The target was a winged helix-turn-helix DNA-binding protein from Halobacteria, or possibly a single domain of that protein. Its binding site combined an acidic stretch of helix and loop with a neighboring hydrophobic patch on the strands.

Target sequence: MRHSGTWMTVWDDRILEYIREKEGAAVGEISDSEGVRVSQPTVSRRCQKLAEHGLLTPLGNGVYVITDEGIAYLDEEYDAEAGAYMNAGEQNGPTASGQEKTNG

The starting design was an 89-residue minibinder: SDEEEKQRIVDFLESLSDEQLQAFIEILKEARRKGIFKDLRRVIRLMELAHAQKRKERGEIFEEIAKQFVKLFKKNPKLREFLEKIMSQ

Modelled complex:
């Protein structure tokens, strides 16, 4: 199961999957895709939020590419709520009681 | 340095006419199709996205393309030589 953040919506996974599969996309292309059934303004807002959280890189004019963190999120290796890799957090879990995800 | 190499690639990309950009895309597609370089899929896609933008709007995509090339050079130094041949034409 992916480790989603409370800031994420159900369409964020579909958007990330599309951009990963295509190796980059513009918001218009994403909103026209079969797997992302929301308006272009909604897609644009979600892409901006995903970029804000480091899962996409904005390239201007509504074009985005997925980051390593975004790929890791889709692969269940990155905790989108904590903003941290699961493998890195793995080293903290068994030894550091009381040290949770980001204190942020 | 990586930053100087990125800037050189960006300058090259910005110097291309639309026809030259398309020709460069086709060269990369051919190299990928022949199996010479396996990791070109993202760069080719980004170049296609840039080609679809107005010329003045390509700058940030070109920066990302250059970043991806510099990353790929570390994995495959022969790609640097290949790109150098293209850039010298």
């Amino acid at each position: 199961m992916r480790h989603s953040g409370t800031w994420m919506t159900v369409w964020d996974d579909r958007i990330l999957e599309y951009i990963r599969e295509k190796e980059g996309a513009a918001v218009g292309e994403i909103s026209d895709s079969e797997g992302v059934r929301v308006s272009q303004p909604t897609v644009s807002r979600r892409c901006q939020k995903l970029a804000e959280h480091g899962l996409l890189t904005p390239l201007g004019n509504g074009v985005y590419v997925i980051t390593d963190e975004g790929i890791a999120y889709l692969d269940e290796e990155y905790d989108a709520e904590a903003g941290a890799y699961m493998n890195a957090g793995e080293q903290n879990g068994p030894t550091a009681s009381g040290q949770e995800k980001t204190n942020g | 340095s990586d930053e100087e190499e990125k800037q050189r690639i960006v300058d090259f990309l910005e110097s291309l006419s639309d026809e030259q950009l398309q020709a460069f895309i086709e060269i990369l597609k051919e190299a990928r199709r022949k199996g010479i370089f396996k990791d070109l899929r993202r760069v080719i896609r980004l170049m296609e996205l840039a080609h679809a933008q107005k010329r003045k709007e390509r700058g940030e995509i070109f920066e990302e393309i250059a970043k991806q090339f510099v990353k790929l050079f570390k994995k495959n130094p022969k790609l640097r030589e290949f790109l150098e041949k293209i850039m010298s034409q």

On the target, Glu21, Glu23 and Glu29 supplied negative charge around the small residues Gly24 and Ala25. Leu59, Val63 and Val65 formed the hydrophobic patch, with Asn61 in the loop between the strands. The binder met this surface with its third and fourth helices and the loop joining them. All structures and changes in binding described here were computed by a model that judged predicted interfaces, and none was measured.

## Variant 1: Leu49Met

Leu49, in the binder's third helix, rested against target Gly24, Ala25 and Val63. When it was replaced with methionine, predicted affinity fell sharply, and the starting design remained the parent sequence.

The variant could not be placed reliably on the target, so its contacts were unknown. Methionine is also hydrophobic but is longer and more flexible, which suggested that shape mattered at this position.

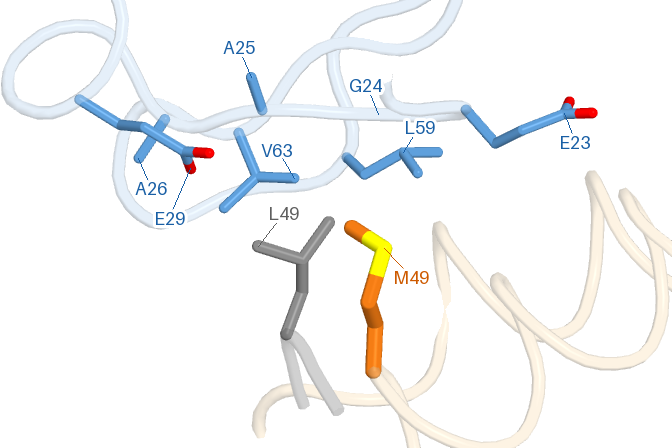
Leu49Met, with the old side chain in gray, the new one in orange, and target residues including Gly24, Ala25 and Val63 in blue. Dashes in these pictures mark polar contacts in a single prediction; the text follows the consensus of the predictions, so the two can differ.

## Variant 2: Arg45Gln

Glutamine took the place of Arg45 in the third helix. The arginine had formed a salt bridge with target Glu29, hydrogen-bonded to the backbone of Lys22 and Gly24, and lain along Lys22 through Gly24. The result was a large fall in predicted affinity, and the replacement was dropped.

No dependable model of the complex emerged. Glutamine can donate hydrogen bonds, but it is shorter and uncharged, so it probably could not engage the backbone and the nearby carboxylate together as arginine did.

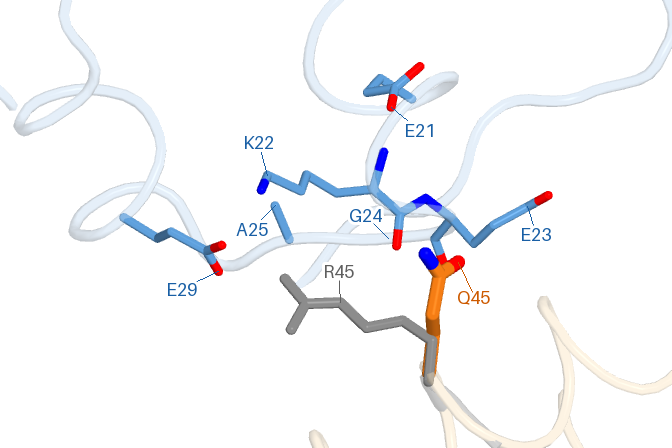
Arg45Gln, overlaid on the parent's pose, beside target Lys22, Glu23, Gly24 and Glu29.

## Variant 3: Arg41Val/Leu49His

Both replacements lay in the third helix. Arg41 had hydrogen-bonded to the backbone of target Glu21 and leaned on Glu23 in a salt bridge, while Leu49 had covered Gly24, Ala25 and Val63. Predicted affinity fell steeply, leaving the parent sequence unchanged.

The binding geometry was too uncertain to read. Valine cannot form a salt bridge, and histidine brings a polar ring to a largely nonpolar spot, so either or both could have been responsible.

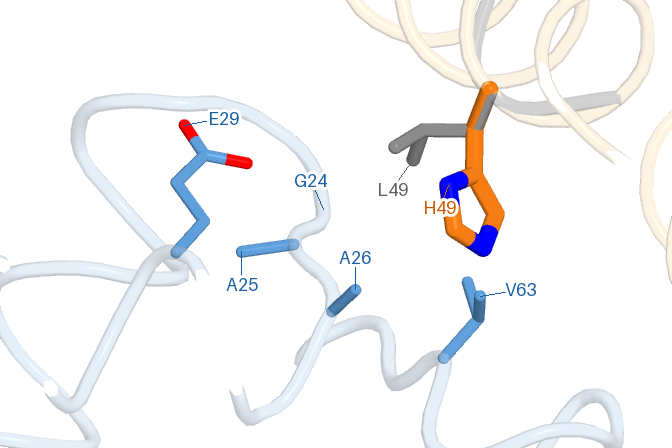
Leu49His, superimposed on the parent's pose, near target Gly24, Ala25 and Val63.

## Variant 4: Ile61Phe

In the binder's fourth helix, Ile61 sat against target Leu59 and Val63. With phenylalanine there, predicted affinity rose, and this variant became the parent sequence.

Phe61 touched the same residues, and its broad ring probably covered the hydrophobic patch more fully. The gain came even though binder Glu60 lost its hydrogen bond to the backbone of target Gly60.

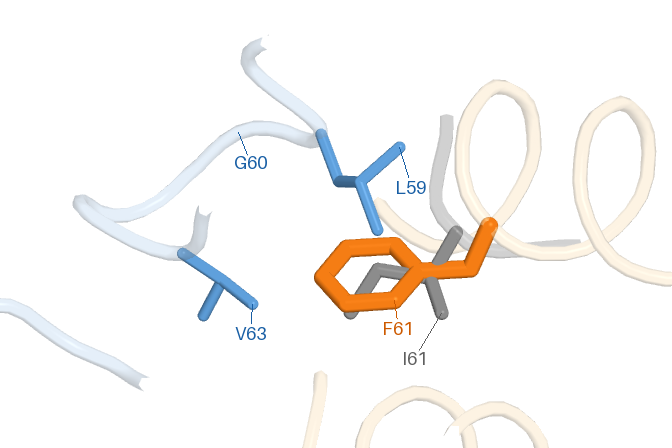
Ile61Phe with target Leu59, Gly60 and Val63.

## Variant 5: Phe61Arg

The newly installed Phe61, lying on target Leu59 and Val63, was exchanged for arginine. Predicted affinity fell far below that of the parent sequence, so phenylalanine stayed.

The prediction did not settle on a trustworthy arrangement. A likely reason was that burying a charge against hydrophobic side chains strips away its water without offering a partner in return.

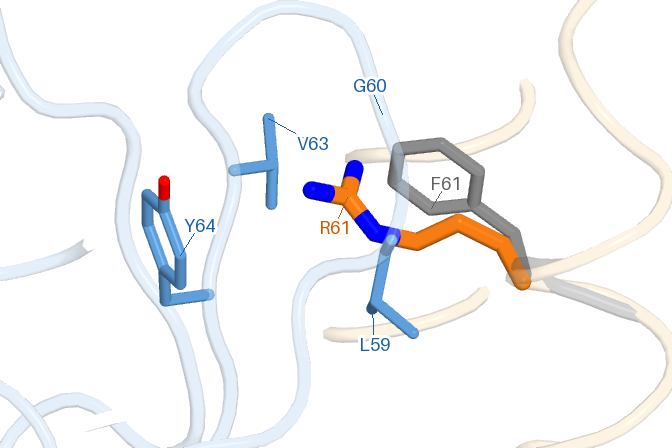
Phe61Arg, laid onto the parent's pose, next to target Leu59 and Val63.

## Variant 6: Arg41Lys/Glu64Val

In the current parent sequence, Arg41 formed salt bridges with target Glu21 and Glu23, besides bonding to the Glu21 backbone and resting on Glu23. Glu64, in the fourth helix, lay against target Leu59 and Val65. Replacing them with lysine and valine brought a large fall in predicted affinity, and neither was kept.

Lys41 retained the backbone hydrogen bond and still touched Glu23, but the salt bridges were gone. Val64 reached Leu59 but not Val65. Positive charge alone apparently did not reproduce the geometry of arginine's forked tip, although the shorter side chain at position 64 may have contributed as well.

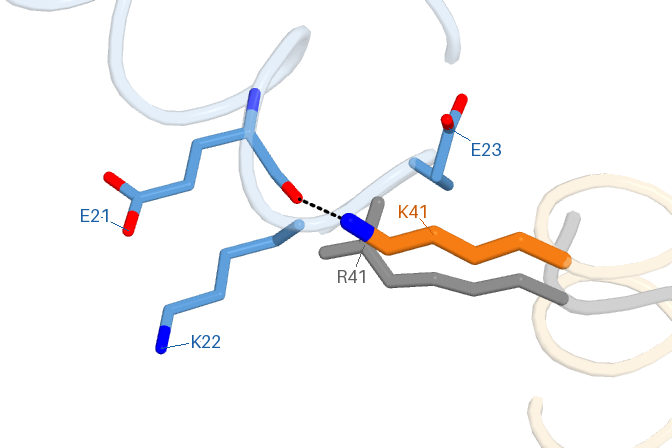
Arg41Lys alongside target Glu21, Lys22 and Glu23.

## Variant 7: Leu46Ile/Lys54Pro

Leu46 in the third helix touched target Val65, whereas Lys54 in the following loop had no lasting contact with the target. Predicted affinity rose when they became isoleucine and proline, and both were carried forward.

Ile46 still met Val65, and Pro54 only grazed target Asn61, so the contacts did little to explain the gain. Isoleucine may have fitted more snugly, or proline may have stiffened the loop in a useful shape. Neither was tested alone.

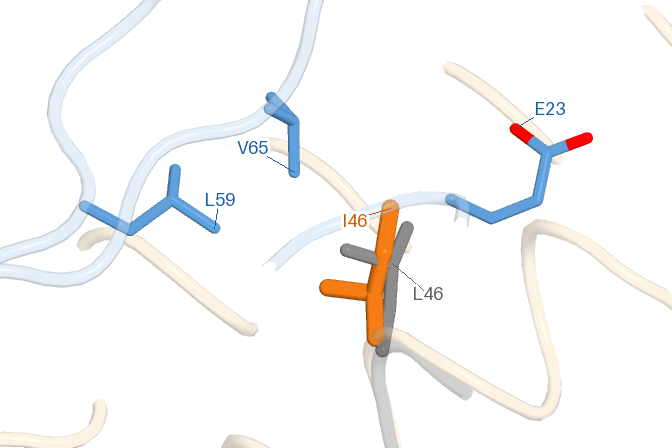
Leu46Ile with target Glu23, Leu59 and Val65.

## Variant 8: Glu60Leu

Leucine replaced Glu60, a fourth-helix residue that leaned on target Leu59. A rise in predicted affinity followed, and Leu60 joined the parent sequence.

The new side chain also contacted Leu59. Since Ile61Phe had already cost the glutamate its hydrogen bond, there was little polar contact to give up, and a nonpolar residue was probably the better neighbor for the target's leucine.

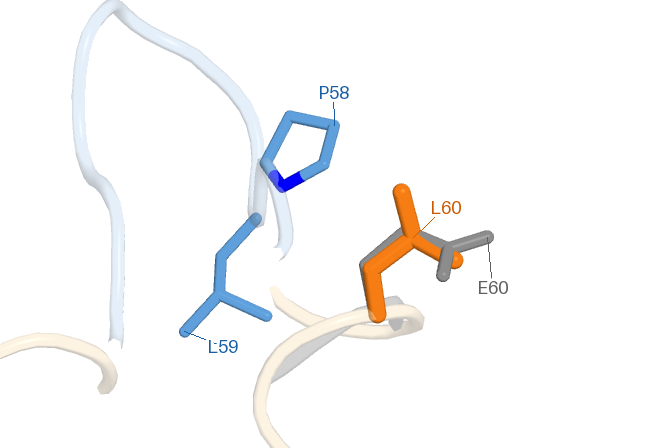
Glu60Leu beside target Pro58 and Leu59.

## Variant 9: Arg42His/Phe61Val

These replacements involved both halves of the site. Arg42 in the third helix had pressed against target Glu23, paired with its charge and hydrogen-bonded to the backbone of Ile66. Phe61 had covered Leu59 and Val63. Predicted affinity fell heavily, and the pair was discarded.

No reliable complex was obtained. Histidine is short and mostly neutral, making it an unlikely bridge between Glu23 and Ile66, while valine offers much less surface than phenylalanine. Their shares in the loss could not be separated.

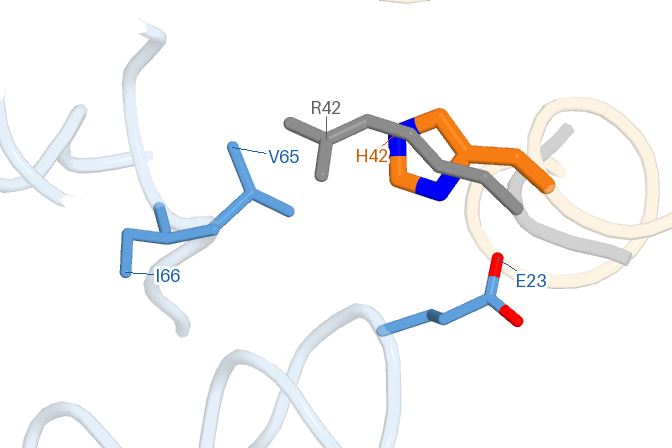
Arg42His near target Glu23, Val65 and Ile66.

## Variant 10: Glu57Asn

Glu57, in the binder's loop, hydrogen-bonded to target Asn61. Changing it to asparagine made predicted affinity fall, so the parent sequence kept glutamate.

Asn57 merely brushed Leu59 and Asn61, and the hydrogen bond disappeared. That loss was the likely cause, but because the replacement both shortened the side chain and removed its charge, this variant could not show which property mattered.

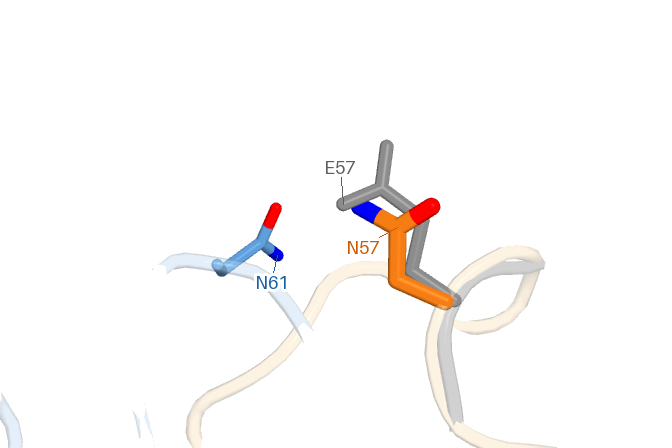
Glu57Asn and target Asn61.

## Variant 11: Met47Leu

Met47 belonged to the third helix but had no persistent contact with the target. With leucine in its place, predicted affinity was essentially unchanged, and the replacement was not adopted.

Leu47 did not engage the target either. A conservative exchange outside the contact surface presumably left the interface undisturbed.

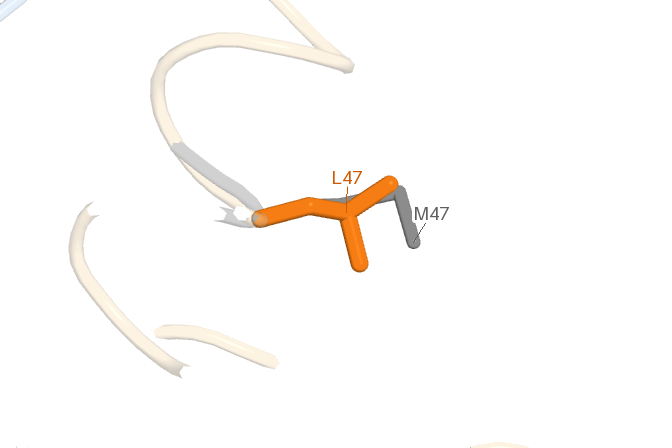
Met47Leu, with no target residue near enough to be drawn.

## Variant 12: Arg41Tyr/Arg42Leu

The adjacent binder arginines became tyrosine and leucine. Both had formed salt bridges with target Glu23, with Arg41 also bonding to the backbone of Glu21 and Arg42 to that of Ile66. Predicted affinity fell by a wide margin, and the arginines were retained.

The binder's position on the target became uncertain. Neither new residue carries a positive charge, so their bulk was probably a poor substitute for the charge pairing around Glu23.

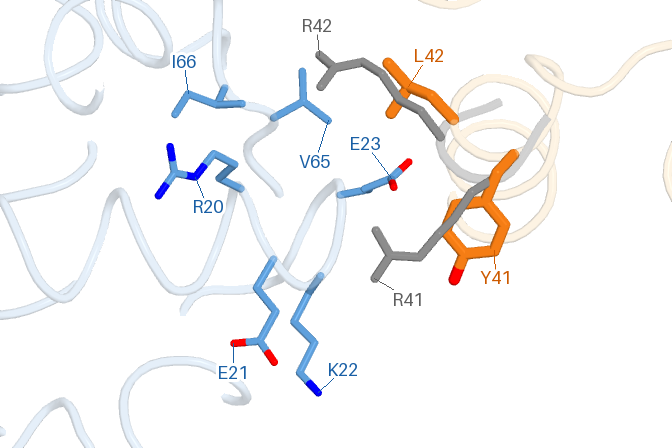
Arg41Tyr/Arg42Leu with target Glu21, Glu23, Val65 and Ile66.

## Variant 13: Leu49Ile/Lys71Tyr

By this stage Leu49 rested only on target Gly24, and Lys71 in the fourth helix formed a salt bridge with target Asp68. Swapping them for isoleucine and tyrosine produced a steep fall in predicted affinity. The parent sequence stood.

Ile49 touched Gly24 and also Val63, while Tyr71 made no consistent contact. The lost salt bridge was a plausible cause, but isoleucine, which branches closer to the backbone, may also have fitted poorly despite reaching Val63. Such sensitivity to shape would agree with Leu49Met.

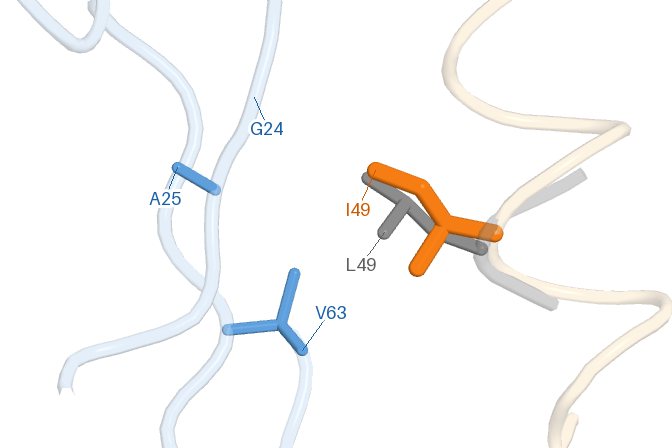
Leu49Ile beside target Gly24, Ala25 and Val63.

## Variant 14: Arg41Pro/Gln53Arg

Proline replaced Arg41, the partner of target Glu21 and Glu23, and arginine replaced loop residue Gln53, which had hydrogen-bonded to target Asn61. Predicted affinity fell greatly, and neither replacement went forward.

Pro41 scarcely reached Glu23, and Arg53 lay against Asn61 without the hydrogen bond. Elsewhere, binder Arg42 lost its bond to the Ile66 backbone and Leu49 lost contact with Gly24. Proline lacks a backbone amide hydrogen and can distort a helix, which might explain these wider changes, though Arg53 could have added to the loss.

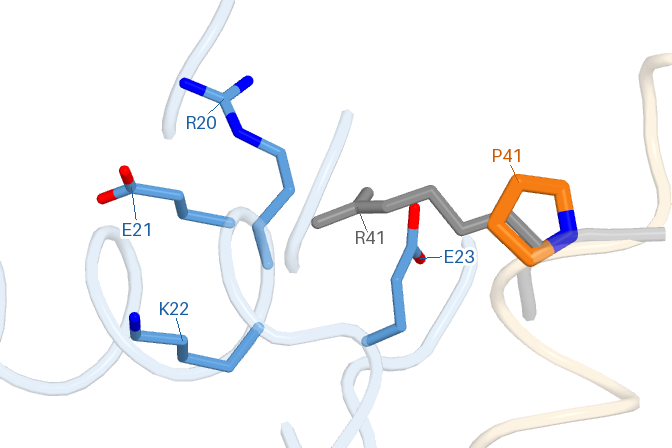
Arg41Pro with target Arg20, Glu21, Lys22 and Glu23.

## Variant 15: Phe61Ile

Phe61, still lying on target Leu59 and Val63, was returned to the isoleucine of the starting design. Predicted affinity fell, and the parent sequence held on to phenylalanine.

Ile61 now reached only Leu59, and binder Glu57 lost its hydrogen bond to Asn61. New contacts from binder Arg45 to target Lys22 and from Leu49 to Ala25 evidently did not compensate. The result mirrored Ile61Phe and supported the idea that this patch suited a larger, aromatic side chain.

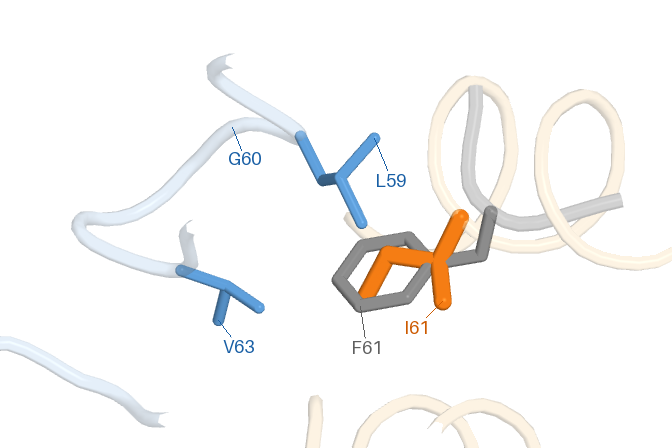
Phe61Ile near target Leu59, Gly60 and Val63.

## Variant 16: Gln7Arg/Glu57Asp

Gln7, in the binder's first helix, had no stable target contact, while Glu57 hydrogen-bonded to target Asn61. With arginine and aspartate at these positions, predicted affinity rose, and both entered the parent sequence.

Arg7 remained out of steady contact. Asp57 kept the hydrogen bond and also settled against Asn61. Because the similarly sized asparagine had lost that bond, the carboxylate seemed more important than length. Asp57 was the more obvious contributor, but it was not tested alone, and Arg7 may have acted indirectly.

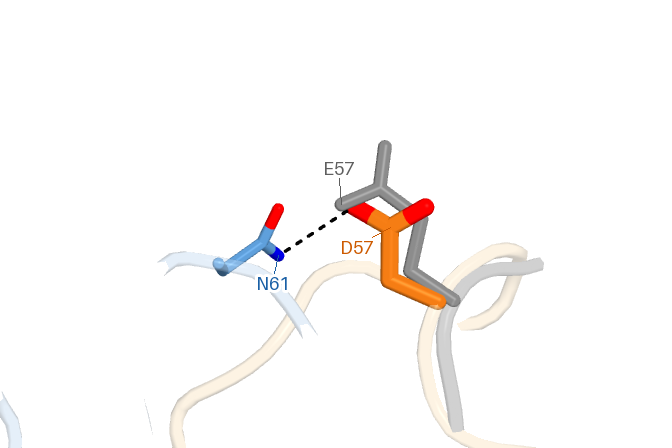
Glu57Asp next to target Asn61.

## The best design

Variant 16 was the best design overall, with predicted affinity far above that of the start. It carried Gln7Arg/Leu46Ile/Lys54Pro/Glu57Asp/Glu60Leu/Ile61Phe.

Final sequence: SDEEEKRRIVDFLESLSDEQLQAFIEILKEARRKGIFKDLRRVIRIMELAHAQPRKDRGLFFEEIAKQFVKLFKKNPKLREFLEKIMSQ

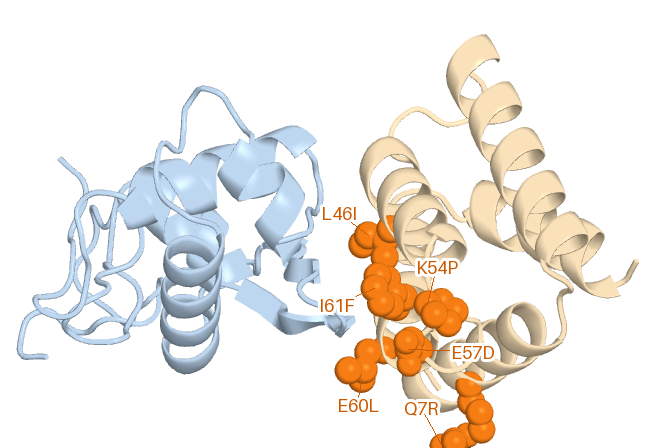
The whole final complex, with the target in pale blue, the binder in pale orange, and side chains that differ from the start as orange spheres.

## What this target wants from a binder

At the acidic part of the site, the predictions favored arginines at binder positions 41, 42 and 45, which paired with target Glu23 or Glu29 while hydrogen-bonding to the target backbone. Every variant that removed one fared much worse, although only Arg45 was replaced alone. Lysine at 71, opposite target Asp68, also appeared worth keeping, on less direct evidence.

Over the hydrophobic patch, the predictions favored phenylalanine at 61 and leucine at 60. Isoleucine at 46 met target Val65, and glutamate at 64 was long enough to span Leu59 and Val65. At position 49, facing target Gly24, no variant with another residue came close to leucine. In the binder's loop, the preferred design hydrogen-bonded to target Asn61 through glutamine at 53 and a carboxylate at 57, with proline at 54.

The changes to avoid, by these predictions, were removing the interface arginines, reshaping Leu49, putting a charged or smaller residue at 61, and giving up the hydrogen bonds to target Asn61. Proline within the third helix was also suspect.